Notes on a minibinder for a molybdopterin synthase sulfur carrier subunit

The most distinctive residue of this site is a tryptophan, the only one in the target, on a strand beside a short loop. The target is the molybdopterin synthase sulfur carrier subunit from an actinomycete, a small protein that carries sulfur for building the molybdenum cofactor. Around the tryptophan the site offers greasy side chains (a phenylalanine, a leucine, a valine), several arginines and a few glutamates.

Target sequence: MATLRLFASAREAAGCGSDTFPEKSVGALLDAAIGRYGTPFAEVLPTCRVWLNGEEADRETALQDSDEVAVLPPVSGGL

The binder is a minibinder of 71 residues.

Starting design: SYYSGKTRTFRFKGILYTAFLLNKRVRGKYVYYVVDEETNIAYWVLSDLPLEEIDKLNLDKVEYISDSELQ

The predicted pose of the binder on its target:
């Protein structure tokens, strides 16, 4: 299970700061998160940077059980 | 404080913040994603401080950068 870390408006949209997912890629994990958390999260996610273990990641990046995916909303001042 | 690999929570002037360390440098400094946990406002912050010392971060004196500078 990989860990999803949620900050700021992404945390508020999901209703939690962390969660776990069995998916094996960043993209699959994020799609599963949309299904779990619903529309508020689906609307926030496209504005966010996505990081894997402290490095920016794309959807095709593979996940291991110890991996942490972080969703980082835009900094002060918007998109 | 709570740790999760690249994340540490700290207080500054009574307000709780979370710092997330990026694997990136800007102008020779560490880059942190810092969230004010009361307001959910986020900032890009530069510092010479490593994550284990982030509780010493002076948010009144650090350099803040824009998304475009993170390039």
């Amino acid at each position: 299970m990989a860990t999803l870390r949620l900050f700021a408006s992404a945390r508020e949209a999901a209703g939690c700061g962390s969660d776990t997912f069995p998916e094996k890629s960043v993209g699959a994990l994020l799609d599963a998160a949309i299904g779990r958390y619903g529309t508020p999260f689906a609307e926030v996610l496209p504005t966010c940077r996505v990081w894997l273990n402290g490095e920016e990641a794309d959807r095709e990046t593979a996940l291991q059980d110890s991996d942490e995916v972080a969703v980082l909303p835009p900094v002060s001042g918007g998109l | 404080s709570y740790y999760s690999g690249k994340t540490r929570t700290f207080r500054f002037k009574g307000i709780l913040y979370t710092a997330f360390l990026l694997n990136k440098r800007v102008r020779g400094k560490y880059v942190y994603y810092v969230v004010d946990e009361e307001t959910n406002i986020a900032y890009w912050v530069l510092s010479d401080l490593p994550l284990e010392e982030i509780d010493k971060l002076n948010l009144d004196k650090v350099e803040y950068i824009s998304d475009s500078e993170l390039q």

In the starting design, the binder's Leu22 packed against the tryptophan, Trp51 of the target. Phe20 and Tyr33 of the binder covered target Phe7 and Leu72, while binder residues Glu37 and Asp67 paired with target Arg11 and Arg49. No binding was measured at any point: structures and outcomes alike are computed by a model. Each step below was compared with the current lead, which at first was the starting design.

Step 1. The replacement was Asn23→Arg, in a binder loop. Asn23 packed on target Gly54 and Glu55, hydrogen-bonded to Glu55, and shared a backbone-to-backbone hydrogen bond with Gly54. Asn23→Arg is likely, relative to the current lead, neutral for binding the target, by the model's estimate. The lead stayed as it was. Arg23 kept the packing and the backbone bond, and formed a salt bridge with Glu55. Probably one polar contact with the glutamate simply stood in for another.

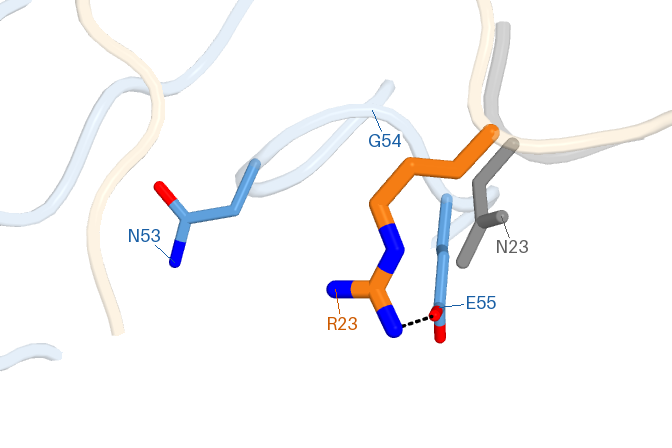
Close-up of Asn23→Arg, with the old side chain in gray, the new one in orange, and target residues Asn53, Gly54 and Glu55 in blue. Here and below, any dashes link polar atoms that lie close in one sampled model; a bond that most other predictions lack is treated as absent in the text.

Step 2. Two replacements were made together, Tyr2→Thr + Leu22→Lys, both in binder loops. Tyr2 had no steady contact with the target; Leu22 packed on target Trp51. Entry for the pair: relative to the current lead, predicted binding deteriorates. The lead was kept. Thr2 also made no steady contact, while Lys22 lay against target Trp51 and Leu72. A charged side chain is probably a poorer partner than leucine for these greasy residues, though the pair does not show how much each replacement mattered.

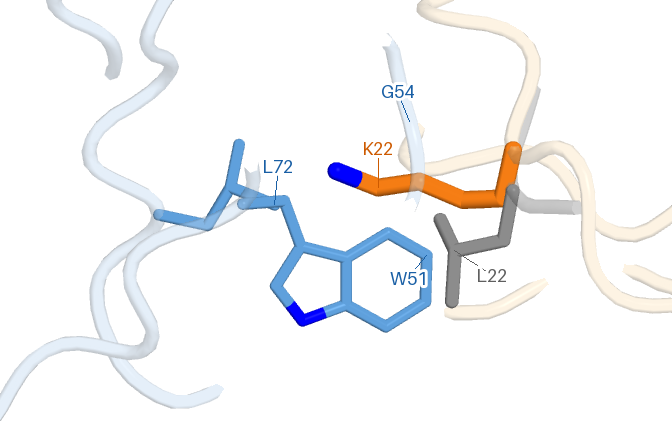
Close-up of Leu22→Lys, with target residues Trp51, Gly54 and Leu72.

Step 3. The replacement was Val35→Arg, on the binder's third strand. Val35 packed on target Phe7 and Ala8. If one had to sum up Val35→Arg in a word, the prediction would be worse, and by a large margin. The lead did not change. The model could not place the variant reliably, so its contacts cannot be read. A likely reason is that a long, charged side chain does not suit a spot where a small, greasy one had sat against Phe7 and Ala8.

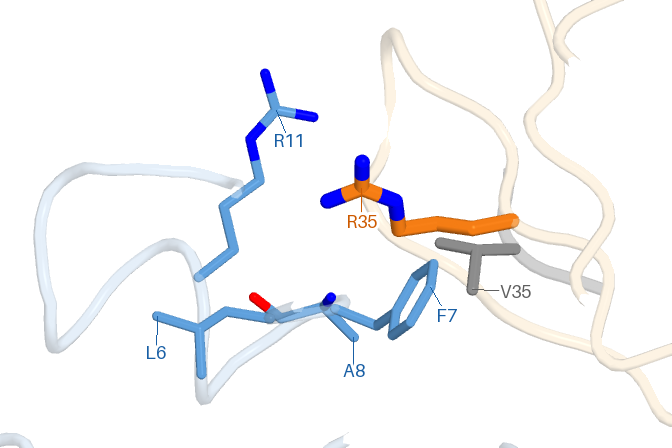
Close-up of Val35→Arg, with target residues Leu6, Phe7, Ala8 and Arg11.

Step 4. The replacement was Tyr33→Glu, also on the third strand. Tyr33 packed on target Phe7, Leu72, Pro73 and Val75, and its side chain hydrogen-bonded to the backbone of Pro73. After Tyr33→Glu, the predicted affinity for the target is far lower. The lead stood. Again no trustworthy placement came out, so there are no new contacts to describe. Glutamate brings a negative charge and no aromatic ring to a largely greasy patch, which probably accounts for much of the drop.

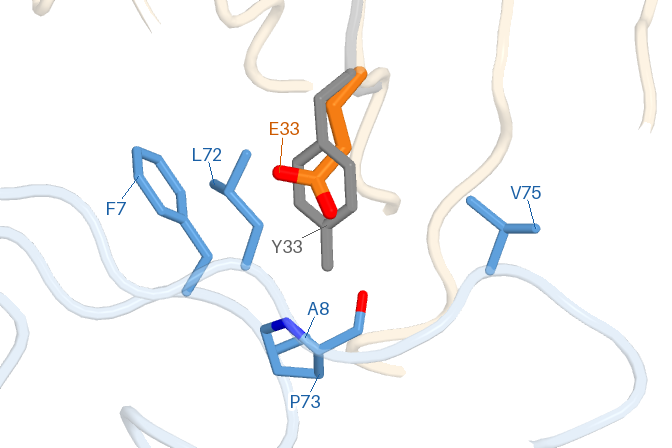
Close-up of Tyr33→Glu, the variant laid onto the earlier design's pose, with target residues Phe7, Ala8, Leu72, Pro73 and Val75.

Step 5. The replacements were Leu22→Asp + Gln71→Phe, both in binder loops. Leu22 packed on target Trp51, and Gln71 only grazed target Arg49. The outcome of the pair for engagement of the target was, by prediction, a loss. The lead was retained. Asp22 formed a salt bridge with Arg49 and still touched Trp51, but Phe71 found no steady contact. Elsewhere, the binder's Ala42 lost its backbone bond with target Ser76, and Leu70 lost its packing on Arg49. The new salt bridge perhaps did not make up for these losses; the two replacements cannot be judged separately.

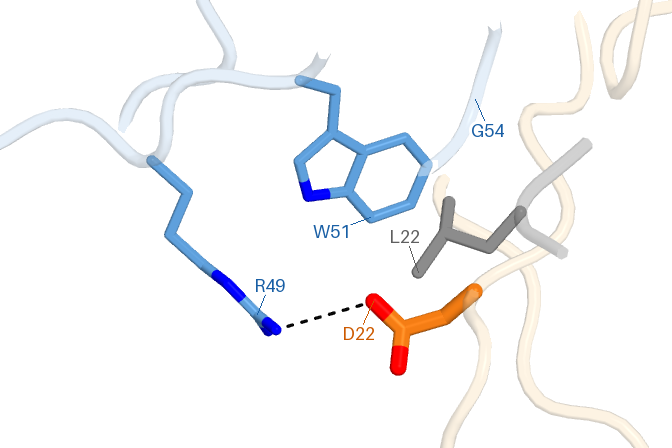
Close-up of Leu22→Asp, with target residues Arg49, Trp51 and Gly54.

Step 6. The replacements were Tyr33→Glu + Ile41→His, on neighboring strands of the binder. Tyr33 had the contacts described in step 4, and Ile41 lightly touched target Ser76. The pair is likely, relative to the current lead, strongly detrimental to binding the target. The lead was unchanged. Neither new residue could be placed with confidence. Tyr33→Glu had already been predicted to do great harm alone, so it probably explains most of this result, and little can be said about His41.

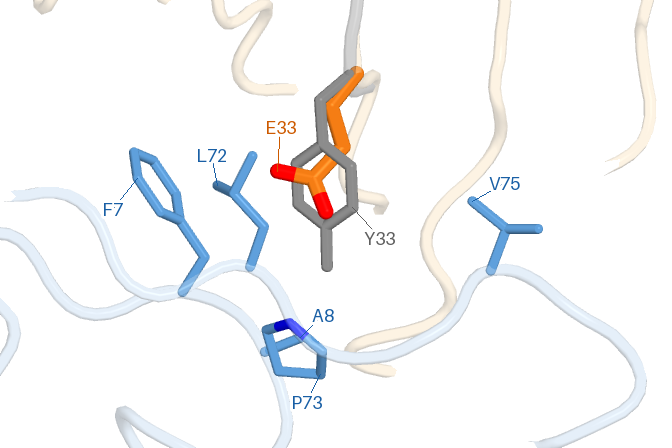
Close-up of Tyr33→Glu from the paired variant, laid onto the earlier design's pose, with target residues Phe7, Ala8, Leu72, Pro73 and Val75.

Step 7. The replacement was Lys6→Tyr, in a binder loop. Lys6 made only slight contact with target Asn53. Entry for Lys6→Tyr: relative to the current lead, predicted binding persists unchanged. The lead remained in place. Tyr6 packed on Asn53, and its side chain hydrogen-bonded to that residue's backbone. The added contacts brought no predicted gain, and nothing in them explains why.

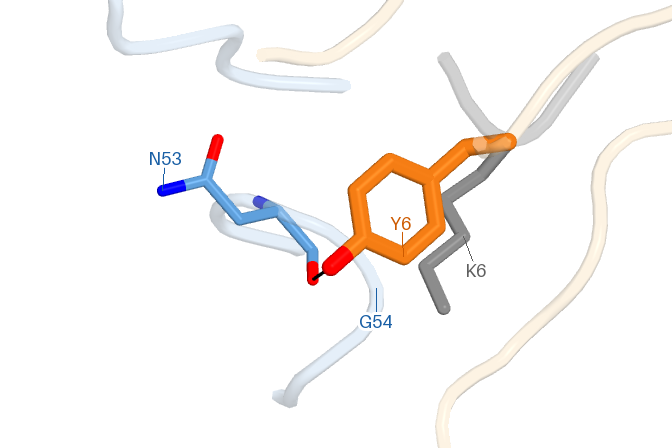
Close-up of Lys6→Tyr, with target residues Asn53 and Gly54.

Step 8. The replacement was Lys6→Leu, at the same loop position, where Lys6 brushed target Asn53. Summed up in a word, Lys6→Leu would be better, on the model's ranking. It was carried forward, and the design with Leu6 became the current lead. Leu6 still made only light contact, now with target Asn53 and Gly54, and the binder's Leu70 lost its packing on target Arg49. These contacts do not explain the gain.

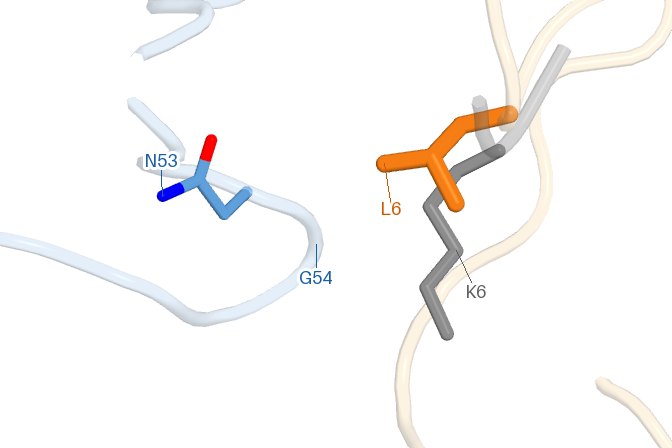
Close-up of Lys6→Leu, with target residues Asn53 and Gly54.

Step 9. The replacements were Tyr64→Leu + Leu70→Asp, both in binder loops. Tyr64 had no steady contact with the target, and Leu70 now barely reached target Arg49. After this pair, the predicted affinity for the target is lower. The lead with Leu6 stayed. Leu64 made no steady contact. Asp70 formed a salt bridge with Arg49, but the binder's Asp67 lost its own to the same arginine, and Ala42 lost its packing on target Val75. The new acid probably took over an existing charge pairing rather than adding one. The share of each replacement is unknown.

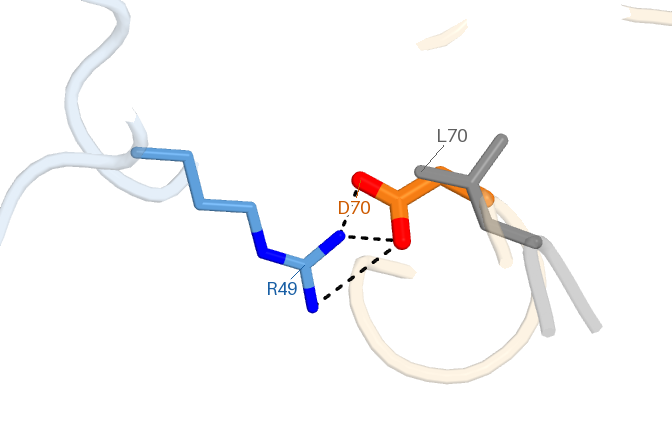
Close-up of Leu70→Asp, with target residue Arg49.

Step 10. The replacement was Thr18→Asp, on the binder's second strand. Thr18 packed on target Phe7. The outcome of Thr18→Asp for engagement of the target was a predicted improvement. It was carried forward, so the current lead now held Leu6 and Asp18. Asp18 kept the contact with Phe7 and added a salt bridge with target Arg11. The binder's Ser4 also gained a hydrogen bond to target Arg5, and Phe20 gained packing on Gly54. Placing a negative charge by a positive one is the likely source of the gain.

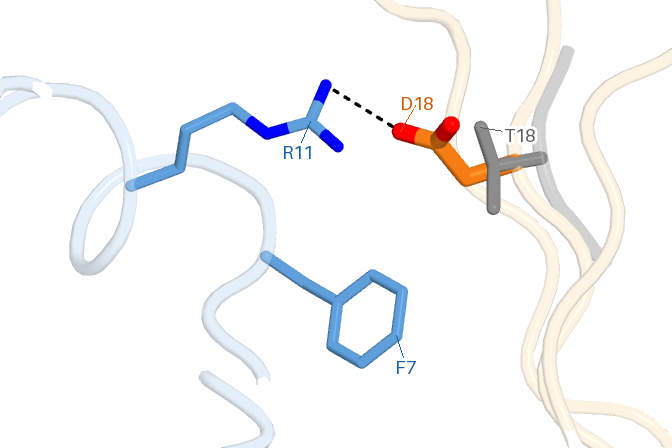
Close-up of Thr18→Asp, with target residues Phe7 and Arg11.

Step 11. The replacements were Ile65→Met + Asp67→Glu, both in a binder loop. Ile65 had no steady contact with the target, while Asp67 held a salt bridge with target Arg49. The pair is likely, relative to the current lead, detrimental to binding the target. The lead was kept. Met65 made no steady contact, and Glu67 preserved the salt bridge. The binder's Val35 and Leu70 even gained packing, on target Phe7 and Arg49 respectively. The contacts give no reason for the loss.

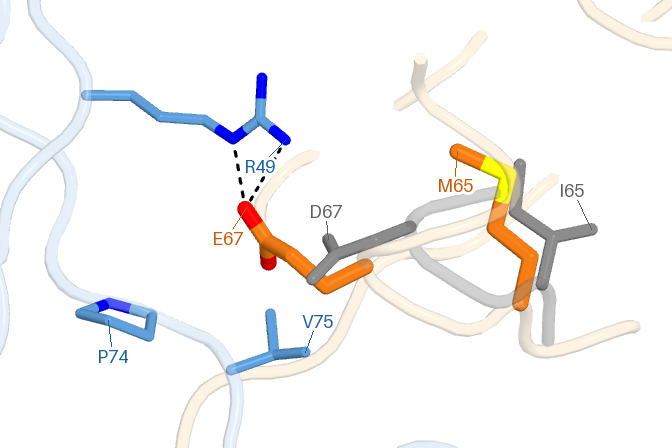
Close-up of Asp67→Glu and Ile65→Met, with target residues Arg49, Pro74 and Val75.

Step 12. The replacement was Val26→Leu, in a binder loop without steady contact with the target. Entry for Val26→Leu: relative to the current lead, predicted binding deteriorates. The lead did not move. Leu26 touched nothing steadily either, but contacts shifted elsewhere. The binder lost Ser4's bond to target Arg5, Phe20's packing on Trp51 and Glu37's salt bridge with Arg11. It gained a hydrogen bond from Asn40 to Arg11, among others. The larger side chain may have acted indirectly, through the binder's own shape.

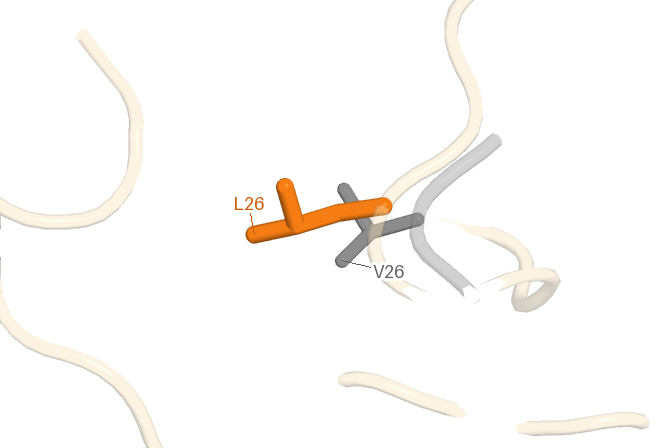
Close-up of Val26→Leu, with no target residue close enough to be drawn.

Step 13. The replacement was Ile41→Lys, on the binder's fourth strand. Ile41 just touched target Ser76. Summed up in a word, Ile41→Lys would be neutral, as far as the model can tell. The lead stood. Lys41 had no steady contact with the target. With so little contact to lose, a small effect is unsurprising.

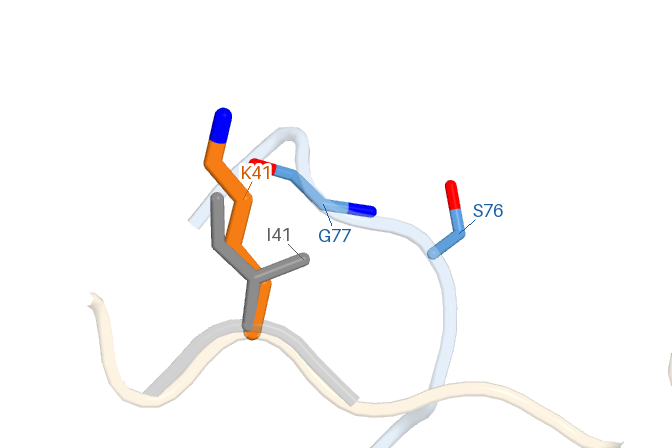
Close-up of Ile41→Lys, with target residues Ser76 and Gly77.

Step 14. The replacement was Tyr33→Met. In the current lead, Tyr33 packed on target Phe7, Leu72 and Val75, and its side chain hydrogen-bonded to the backbone of Pro73. After Tyr33→Met, the predicted affinity for the target is lower. The lead was retained. Met33 packed on Leu72 and Pro73 only. Methionine is greasy but has neither an aromatic ring nor a hydroxyl group, which probably explains the loss.

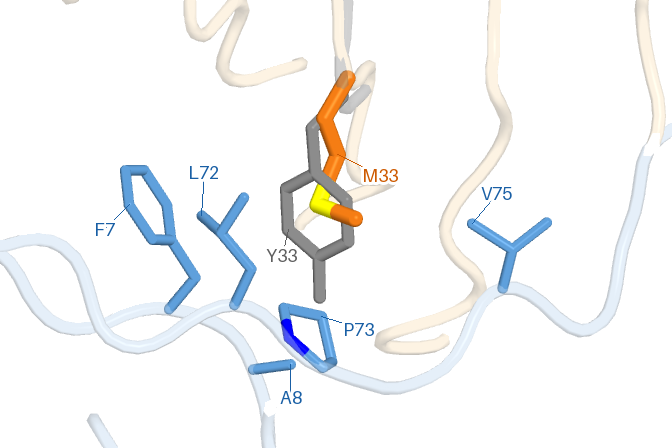
Close-up of Tyr33→Met, with target residues Phe7, Ala8, Leu72, Pro73 and Val75.

Step 15. The replacements were Ser4→Asp + Glu37→Lys, both in binder loops. Ser4 hydrogen-bonded to target Arg5, and Glu37 held a salt bridge with target Arg11. The outcome of the pair for engagement of the target was a predicted improvement. Both were carried forward into a new current lead. Asp4 packed on Arg5 and formed a salt bridge with it, while Lys37 met Arg11 through a backbone hydrogen bond. The binder's Asp18 lost its salt bridge with Arg11. The opposite charges of Asp4 and Arg5 plausibly helped, but the pair does not settle which replacement mattered.

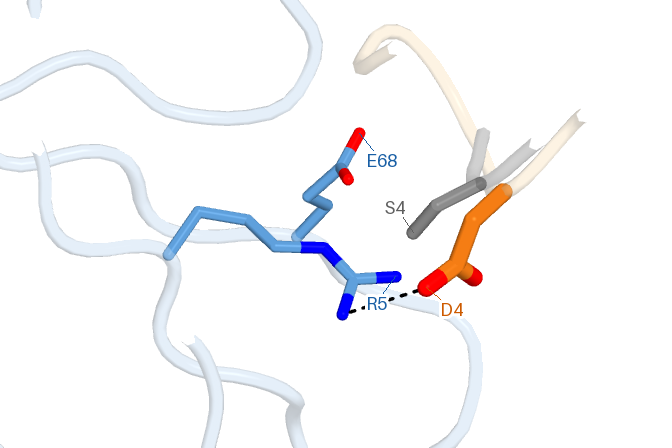
Close-up of Ser4→Asp, with target residues Arg5 and Glu68.

Step 16. The replacement was Asn40→Asp, on the binder's fourth strand. Asn40 packed on target Ala8 and Glu12 and hydrogen-bonded to Arg11 and Glu12. Asn40→Asp is likely, relative to the current lead, neutral for binding the target. The lead stayed as it was. Asp40 kept the packing but not the hydrogen bonds, and its negative charge sat near that of Glu12. The contacts alone would have suggested some harm, so they do not explain the result.

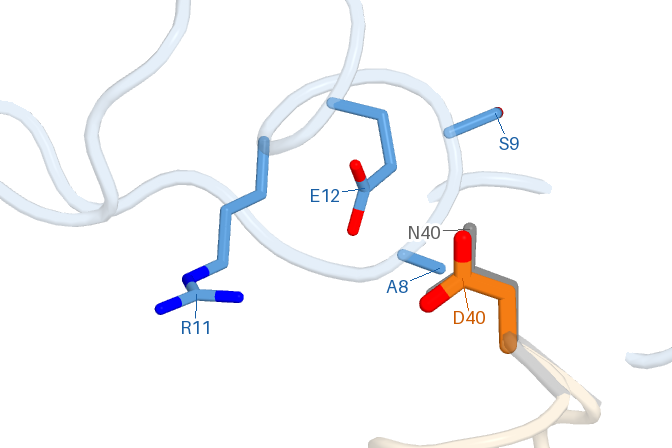
Close-up of Asn40→Asp, with target residues Ala8, Ser9, Arg11 and Glu12.

The best design overall was the lead from step 15, which carries Ser4→Asp, Lys6→Leu, Thr18→Asp and Glu37→Lys. It is predicted to bind far better than the starting design.

Final design: SYYDGLTRTFRFKGILYDAFLLNKRVRGKYVYYVVDKETNIAYWVLSDLPLEEIDKLNLDKVEYISDSELQ

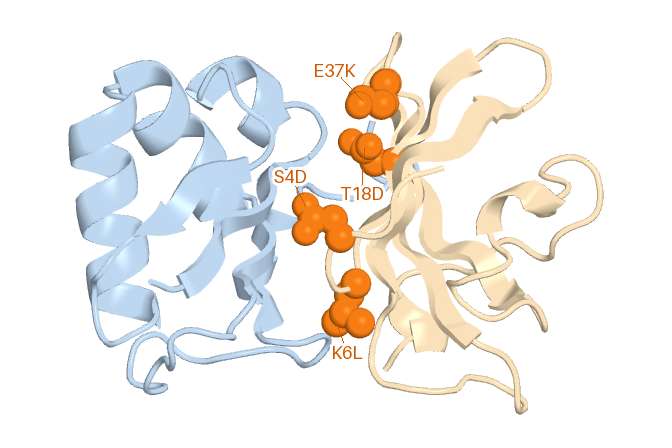
The whole final complex, with the target in pale blue, the binder in pale orange, and the side chains that differ from the start as orange spheres.

What the predictions favor is a greasy, partly aromatic center with charges matched around it. Binder position 33 is the clearest case: tyrosine suits target Phe7, Leu72 and Val75, methionine was predicted worse, and glutamate far worse. Position 35 wants a small, greasy side chain against Ala8, and arginine there was strongly disfavored. Phe20 and Leu22 cover target Trp51; lysine and aspartate at position 22 both came out worse, though each time with a second replacement. Around this center, acids facing the target's arginines look useful. Asp18 helped when introduced alone, although its salt bridge was later lost, and Asp4 helped as part of a pair. A salt bridge is no guarantee, however: new ones to Arg49 came with predicted losses, again in pairs. At position 6, leucine was favored and tyrosine was neutral. Positions 23, 40 and 41 tolerated the single replacements tried. The things to avoid are charge in the greasy center and, as Val26→Leu suggests, assuming that residues away from the target are free to change.